Engineer: The target is a DUF424 domain-containing protein from Candidatus Woesearchaeota: MKMIVKTHKTHDGRRVIAVCDSEILGKKFEDKGMQLDLSCSFYKGDEKTDEELLEELKRPGSVNIVGEKSIKFFVERGLIDKNSVIRIKNVPHAQCVLMG

The starting nanobody, numbered sequentially: EVQLVESGGGLVEAGGSLRLSCVASGLTISDYIMAWFRQVPGQEREFVSHINFGGGLIYYADSVKGRFTISRDNAKNAMYLQMNELKPDDTAVYYCAAVRSIRPLVIRSSEYDFWGQGTQVTVSS

Predicted complex (target, then binder):
Amino acid sequence: MKMIVKTHKTHDGRRVIAVCDSEILGKKFEDKGMQLDLSCSFYKGDEKTDEELLEELKRPGSVNIVGEKSIKFFVERGLIDKNSVIRIKNVPHAQCVLMG
Amino acid sequence: EVQLVESGGGLVEAGGSLRLSCVASGLTISDYIMAWFRQVPGQEREFVSHINFGGGLIYYADSVKGRFTISRDNAKNAMYLQMNELKPDDTAVYYCAAVRSIRPLVIRSSEYDFWGQGTQVTVSS
């Protein structure tokens, strides 16, 4: 299982990084008024190694994270609080801020 | 110079459908949480639905889930609300709103920075 990473820029120049497990890319999950749609272009990025992703994370911005492996990567490194993770059809999603 | 412009409202019979559009200028919708609120005269604005800046996380108020579908088209810088199985209780002015936030859920109207002028939806019984 691999992580797919896409770096976006907002119109004010901030970085937003999408991180998604490769095996769920392109899927939709719905539960109790929530929908998680991974078929949109926001998540369509490139496979990155752990080291390549860590390099992307050195600069300020925010991260949108979906999937068990991707969430585990961020929780283990203290980048997100496990209590901020939400689950839709048991697929975990979280966001965090990178201070740089 | 930020403008959010709603359209697509109108009069429809109960059980019918409408599709609302919100076209943005002065901001790029993919950088924002985009939301629909609605308001009946004399009441506070009620949350309807939002789509986060990535487009992958969507939330619907209980009163509309299963009937309404939010979507967006980043190329057109537009957000949509497909409203099916409309009920008289859905009668309201519908507003498009935007806020730049990394929180996954933002449902209070006071937290939104930009607002459209609204489009009237009237559902007859």

Analyst: Every structure and binding outcome here is computed, not measured.

Engineer: What does Leu57→Tyr/Ile102→Leu do? These nanobody residues rest on target Ile86 and Val97, respectively.

Analyst: It comes out behind the starting design in the prediction. No reliable binding pose emerges, and neither mutation can be singled out.

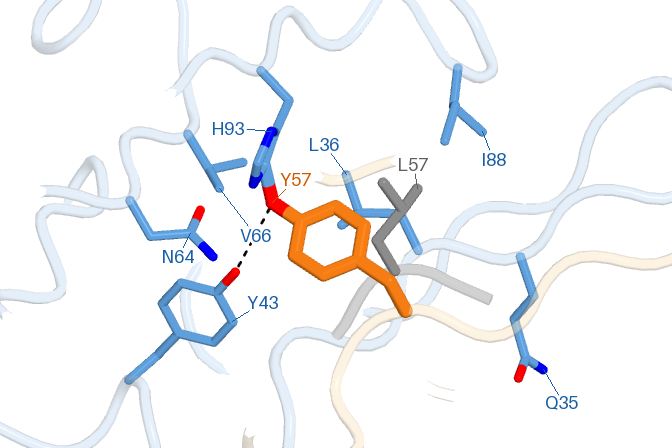
Leu57→Tyr near target Leu36, Ile88 and His93, with the old side chain gray, the new orange and target residues blue. Here and below, any dashes link polar atoms that lie close in one sampled model; the discussion ignores those that don't recur across predictions.

Engineer: And Gly56→Lys? This CDR2 glycine hydrogen-bonds to target Asp37, backbone to backbone.

Analyst: The prediction puts it behind, with no dependable pose. Despite the acid nearby, a long lysine may not fit here.

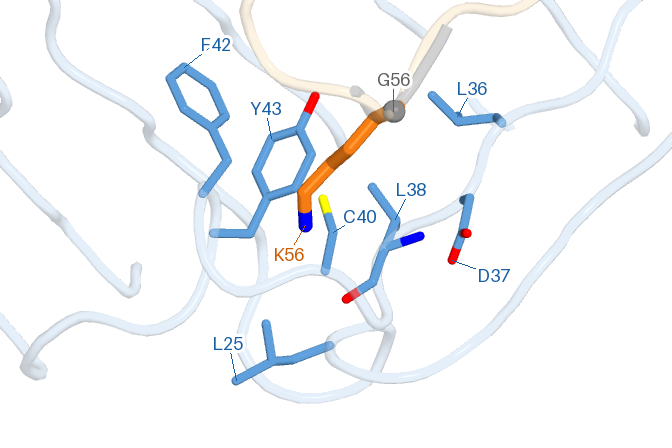
Gly56→Lys overlaid on the earlier pose, near target Asp37 and Tyr43.

Engineer: Gly55→Thr, where the glycine grazes target Cys40?

Analyst: It falls behind, and its placement is uncertain. The loop may need glycine's flexibility, which branched threonine restricts.

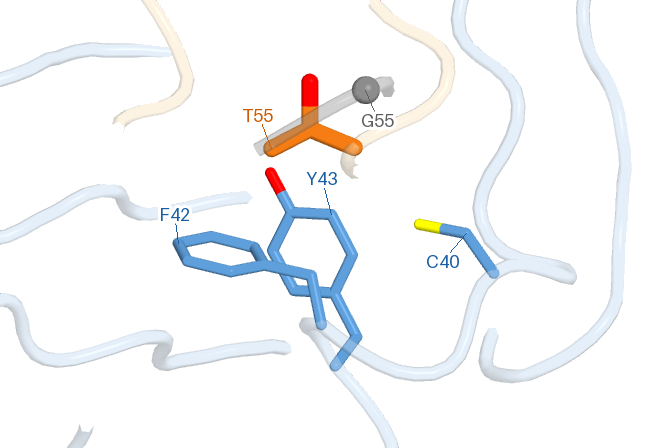
Gly55→Thr beside target Cys40, Phe42 and Tyr43.

Engineer: Leu57→Tyr/Ile102→Phe/Arg103→Lys? The first two meet target Ile86 and Val97, while Arg103 brushes Gln95.

Analyst: This mutant comes out behind, leaving no trustworthy contacts to explain why.

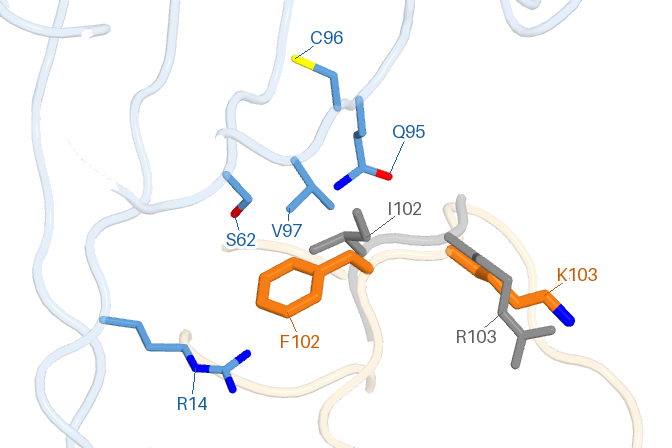
Ile102→Phe/Arg103→Lys overlaid on the earlier pose, near target Gln95 and Val97.

Engineer: Asp31→Glu/Gly55→Phe? Asp31 in CDR1 lies against target Thr10, and Gly55 skims Cys40.

Analyst: It trails in the prediction and finds no convincing pose. That fits a need for glycine at 55, though the glutamate could contribute.

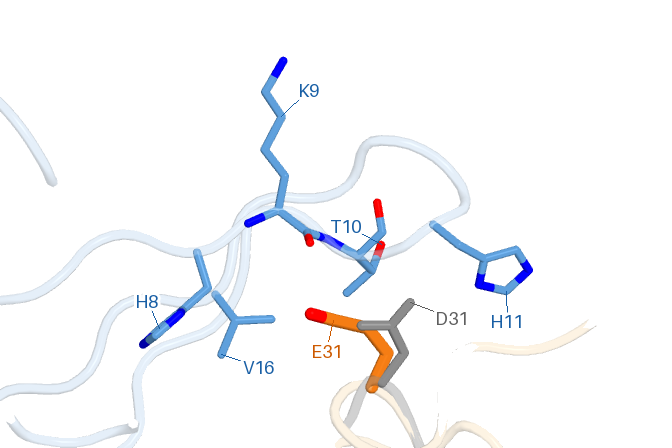
Asp31→Glu overlaid on the earlier pose, near target Thr10 and His11.

Engineer: Gly54→Trp/Ile58→Asn? Gly54 lightly contacts target Cys40 and Phe42, and Ile58 pairs its backbone with Gln35.

Analyst: The pair lands behind, without a credible pose. Tryptophan might crowd the site, but its effect isn't isolated.

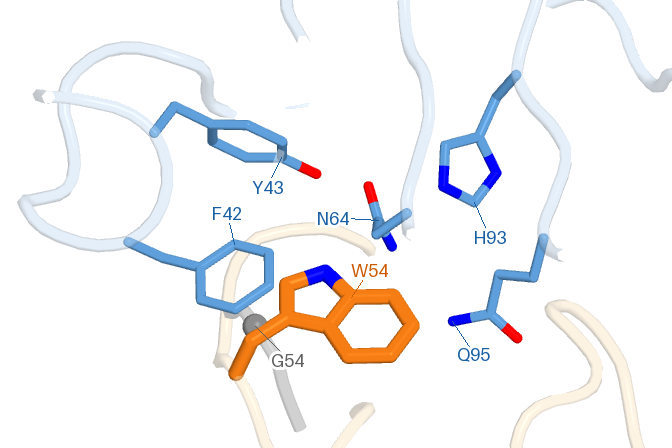
Gly54→Trp near target Phe42, Tyr43 and Asn64.

Engineer: Phe53→Ile/Gly54→Phe/Ile102→Thr? Phe53 sits against target Val16, Phe42 and Gln95, Gly54 grazes Cys40 and Phe42, and Ile102 covers Val97.

Analyst: It comes out about level, so the starting design remains the incumbent. The pose shifts: Phe54 meets target Val16, Phe42 and Asn64, Ile53 only brushes Thr10, and Thr102 hydrogen-bonds to Ser62 and Gln95. The new ring seems to replace the old one.

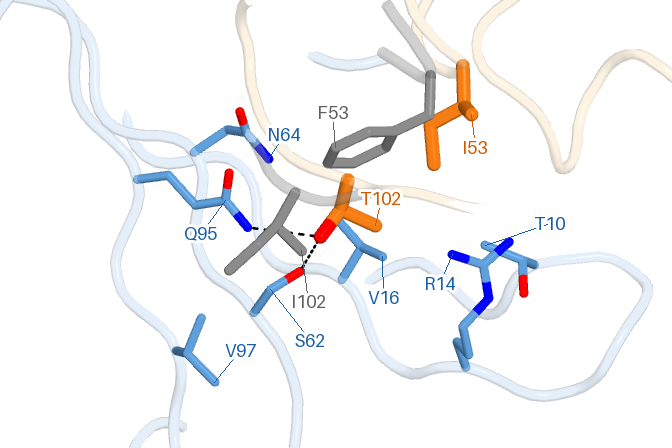
Phe53→Ile/Ile102→Thr among target Thr10, Ser62, Gln95 and Val97.

Engineer: What about Gly54→Ile alone, at that light contact with target Cys40 and Phe42?

Analyst: It comes out behind, with no reliable pose. Perhaps bulk at 54 fits only when neighboring Phe53 shrinks.

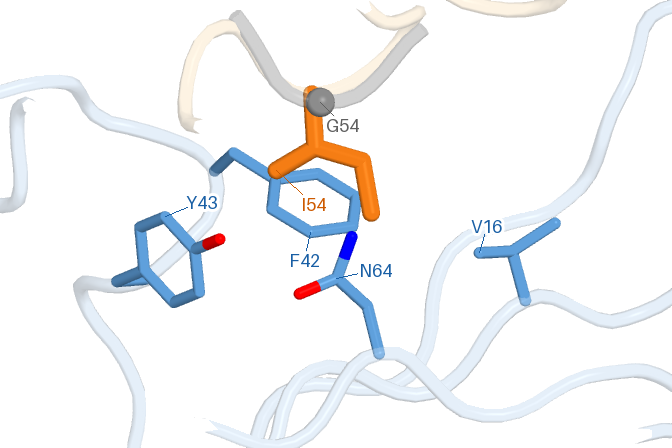
Gly54→Ile overlaid on the earlier pose, near target Val16 and Phe42.

Engineer: Thr28→Ile/Asp31→Gln? Thr28 just reaches target His11, and Asp31 leans on Thr10.

Analyst: This one comes out far ahead in the prediction and becomes the incumbent. Ile28 lies along target Thr10, His11 and Asp12. Gln31 hydrogen-bonds to Thr10 and Asp12 and rests against Arg14. Added nonpolar surface and a neutral amide in place of an acid near Asp12 plausibly both help.

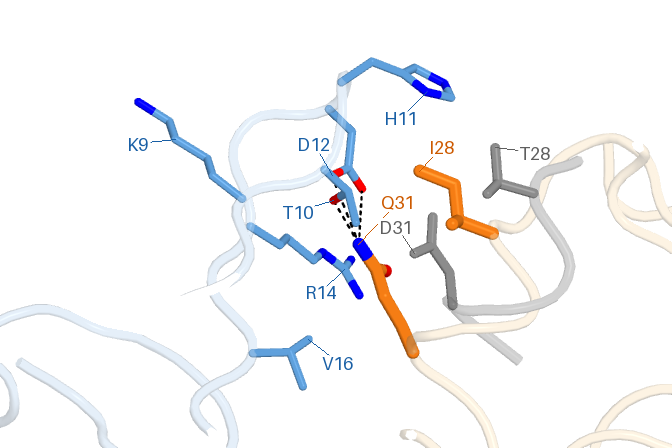
Thr28→Ile/Asp31→Gln beside target Thr10, His11, Asp12 and Arg14.

Engineer: From there, Ile33→Val/Gly56→Ser/Ile58→Phe? Ile33 grazes target Gln95, and the others make backbone bonds to Asp37 and Gln35.

Analyst: The prediction places it far behind. Both backbone bonds survive, Ser56 hydrogen-bonds to target Tyr43, and Phe58 leans on Gln35. But Val33 loses contact, and the nanobody's Ile28 and Gln31 give up some of theirs, so local gains may unsettle CDR1.

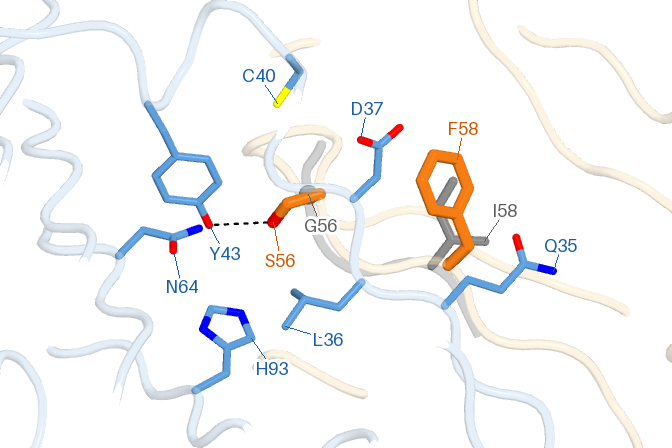
Gly56→Ser/Ile58→Phe near target Gln35, Asp37 and Tyr43.

Engineer: Phe53→Ile/Ile58→Arg/Ile107→Thr? Phe53 now contacts target Val16, Ser62, Val63, Asn64 and Gln95. Ile58 pairs with Gln35, and Ile107 has no lasting contact.

Analyst: It comes out ahead, and all three carry forward. Ile53 keeps a backbone hydrogen bond to target Asn64 and still touches Gln95, Arg58 retains the backbone pairing, and Thr107 stays clear. Nanobody Leu57 gains target Leu36, but the contacts don't clearly explain the improvement.

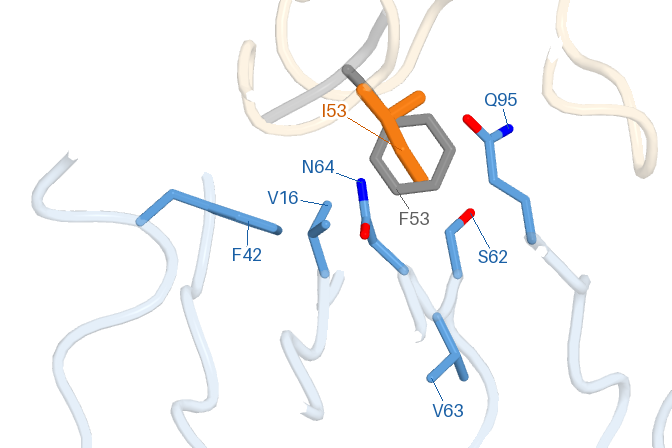
Phe53→Ile near target Val16, Asn64 and Gln95.

Engineer: Ile28→Thr/Arg100→Ser? Ile28 spans target Thr10 to Asp12. Arg100 in CDR3 hydrogen-bonds to Ser62, close to the like-charged Arg14.

Analyst: That slips behind the incumbent. Thr28 only skims target His11, and Ser100 makes no stable contact. The lost reach probably outweighs any relief from charge repulsion.

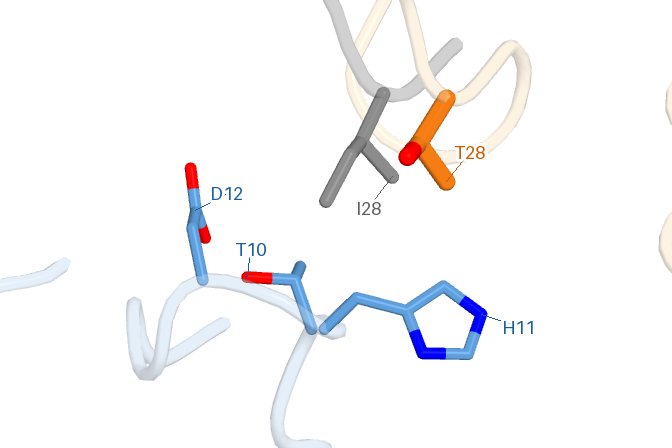
Ile28→Thr beside target Thr10, His11 and Asp12.

Engineer: Ser30→Pro/Gly56→Asn/Leu57→Tyr? Ser30 brushes target Thr10 and Val16, Gly56 bonds to Asp37, and Leu57 nestles against Leu36, Ile88 and His93.

Analyst: It comes out far behind. Pro30 meets target Thr10, Asn56 adds hydrogen bonds to Tyr43 and Asn64, and Tyr57 reaches Met34 and Ile86. Meanwhile, nanobody Gln31, Asn52 and Ile53 lose hydrogen bonds, suggesting the new contacts displace more useful ones.

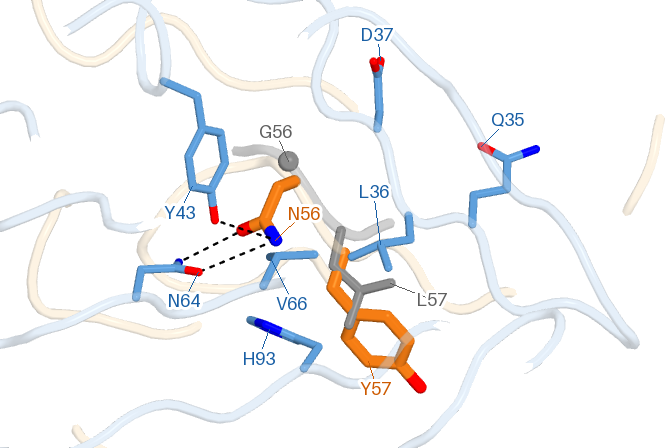
Gly56→Asn/Leu57→Tyr near target Asp37, Tyr43, Asn64 and His93.

Engineer: Tyr32→Lys? The tyrosine only grazes target Arg14.

Analyst: The prediction has it behind. Lys32 finds no steady partner, and nanobody Ile28 and Gln31 lose contacts. The ring may brace CDR1, or the positive charge may sit poorly near Arg14.

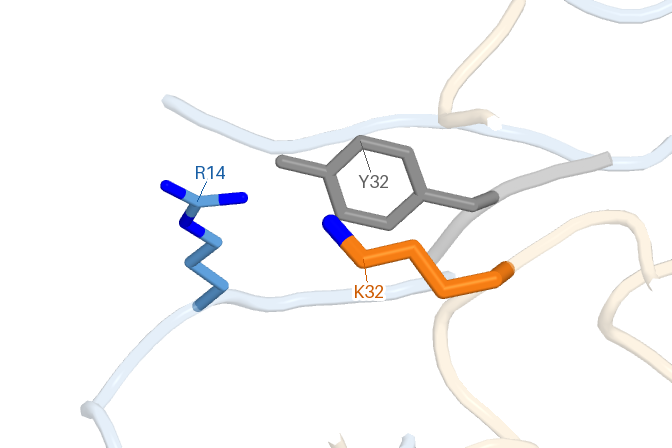
Tyr32→Lys beside target Arg14.

Engineer: Gln31→Leu? The glutamine lies against target Thr10 and Arg14, hydrogen-bonding to both.

Analyst: Leucine comes out behind. It still touches Thr10 but cannot make side-chain hydrogen bonds, which suggests the amide matters in this polar patch.

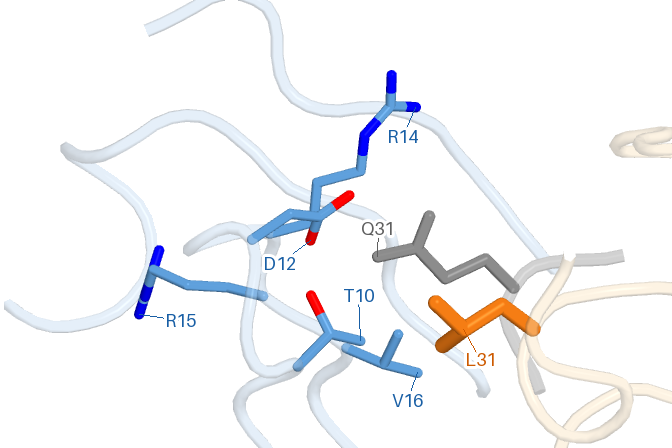
Gln31→Leu near target Thr10, Asp12 and Arg14.

Engineer: Pro104→Leu? This CDR3 proline rests on target Ile86, His93 and Gln95.

Analyst: It moves ahead in the prediction and is the new incumbent. Leu104 keeps those contacts and adds target Ala94. Nanobody Arg100 gains a salt bridge to target Asp12 and Ile102 a backbone bond to Gln95, although CDR1 loses some contacts. Leucine probably covers the patch better and frees the loop to settle.

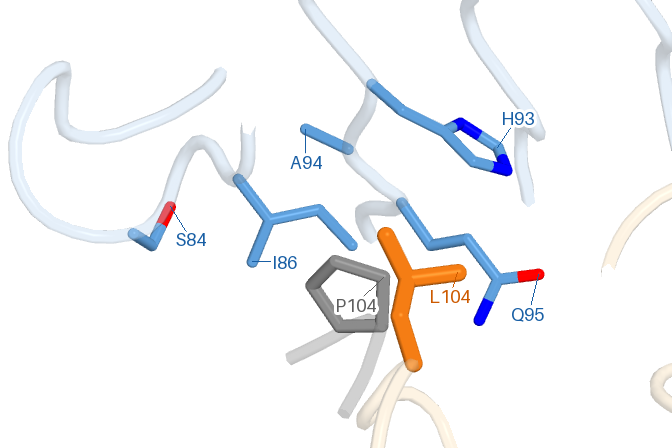
Pro104→Leu against target Ile86, His93, Ala94 and Gln95.

Engineer: Gly54→Glu/Leu57→Tyr? Gly54 skims target Cys40 and Phe42, and Leu57 sits on Ile88.

Analyst: The mutant comes out far behind, with no dependable pose. Burying an acid near Phe42 could be costly, but the tyrosine is also suspect.

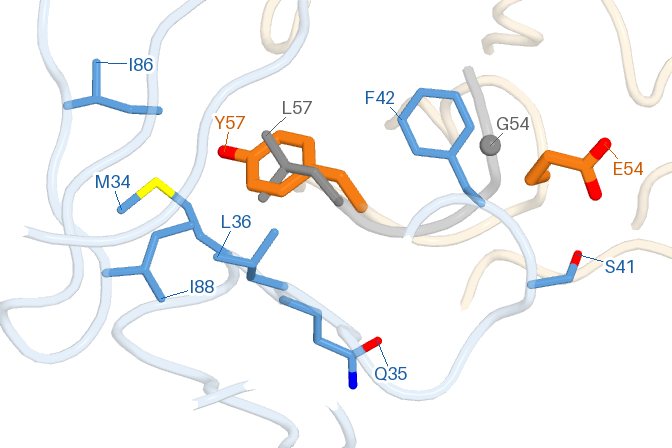
Gly54→Glu/Leu57→Tyr near target Met34, Phe42 and Ile88.

Engineer: Which design is best overall?

Analyst: The one carrying Thr28→Ile/Asp31→Gln/Phe53→Ile/Ile58→Arg/Pro104→Leu/Ile107→Thr. It comes out far ahead of the start in the prediction, with a confidently modelled interface.

Its sequence: EVQLVESGGGLVEAGGSLRLSCVASGLIISQYIMAWFRQVPGQEREFVSHINIGGGLRYYADSVKGRFTISRDNAKNAMYLQMNELKPDDTAVYYCAAVRSIRLLVTRSSEYDFWGQGTQVTVSS

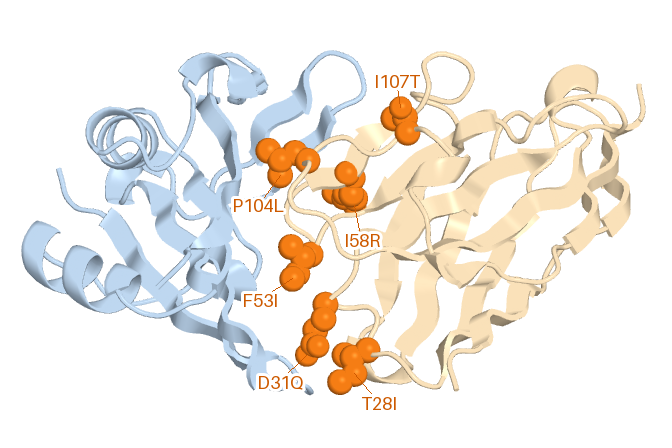
The final complex, with the target pale blue, the nanobody pale orange and side chains changed from the start as orange spheres.

Engineer: What does this target want from a binder?

Analyst: The predictions favor backbone pairing of nanobody Gly56, Arg58 and Tyr60 with target Asp37, Gln35 and Gly33. Around that, they favor aliphatic side chains: Ile53 on target Val16, Leu57 on Ile88, Ile102 along Gln95 to Val97, Leu104 on Ile86 and His93 to Gln95, and Leu105 on Met34 and Ile86.

At the target's Thr10 to Arg14 stretch, they favor nonpolar Ile28, an amide at 31 and Arg100 within reach of Asp12. They disfavor leucine at 31, lysine at 32 and replacing the glycines at 54 to 56, although Phe54 is tolerated alongside Ile53 and Thr102. Every mutant with Tyr57 falls behind, though it never appears alone.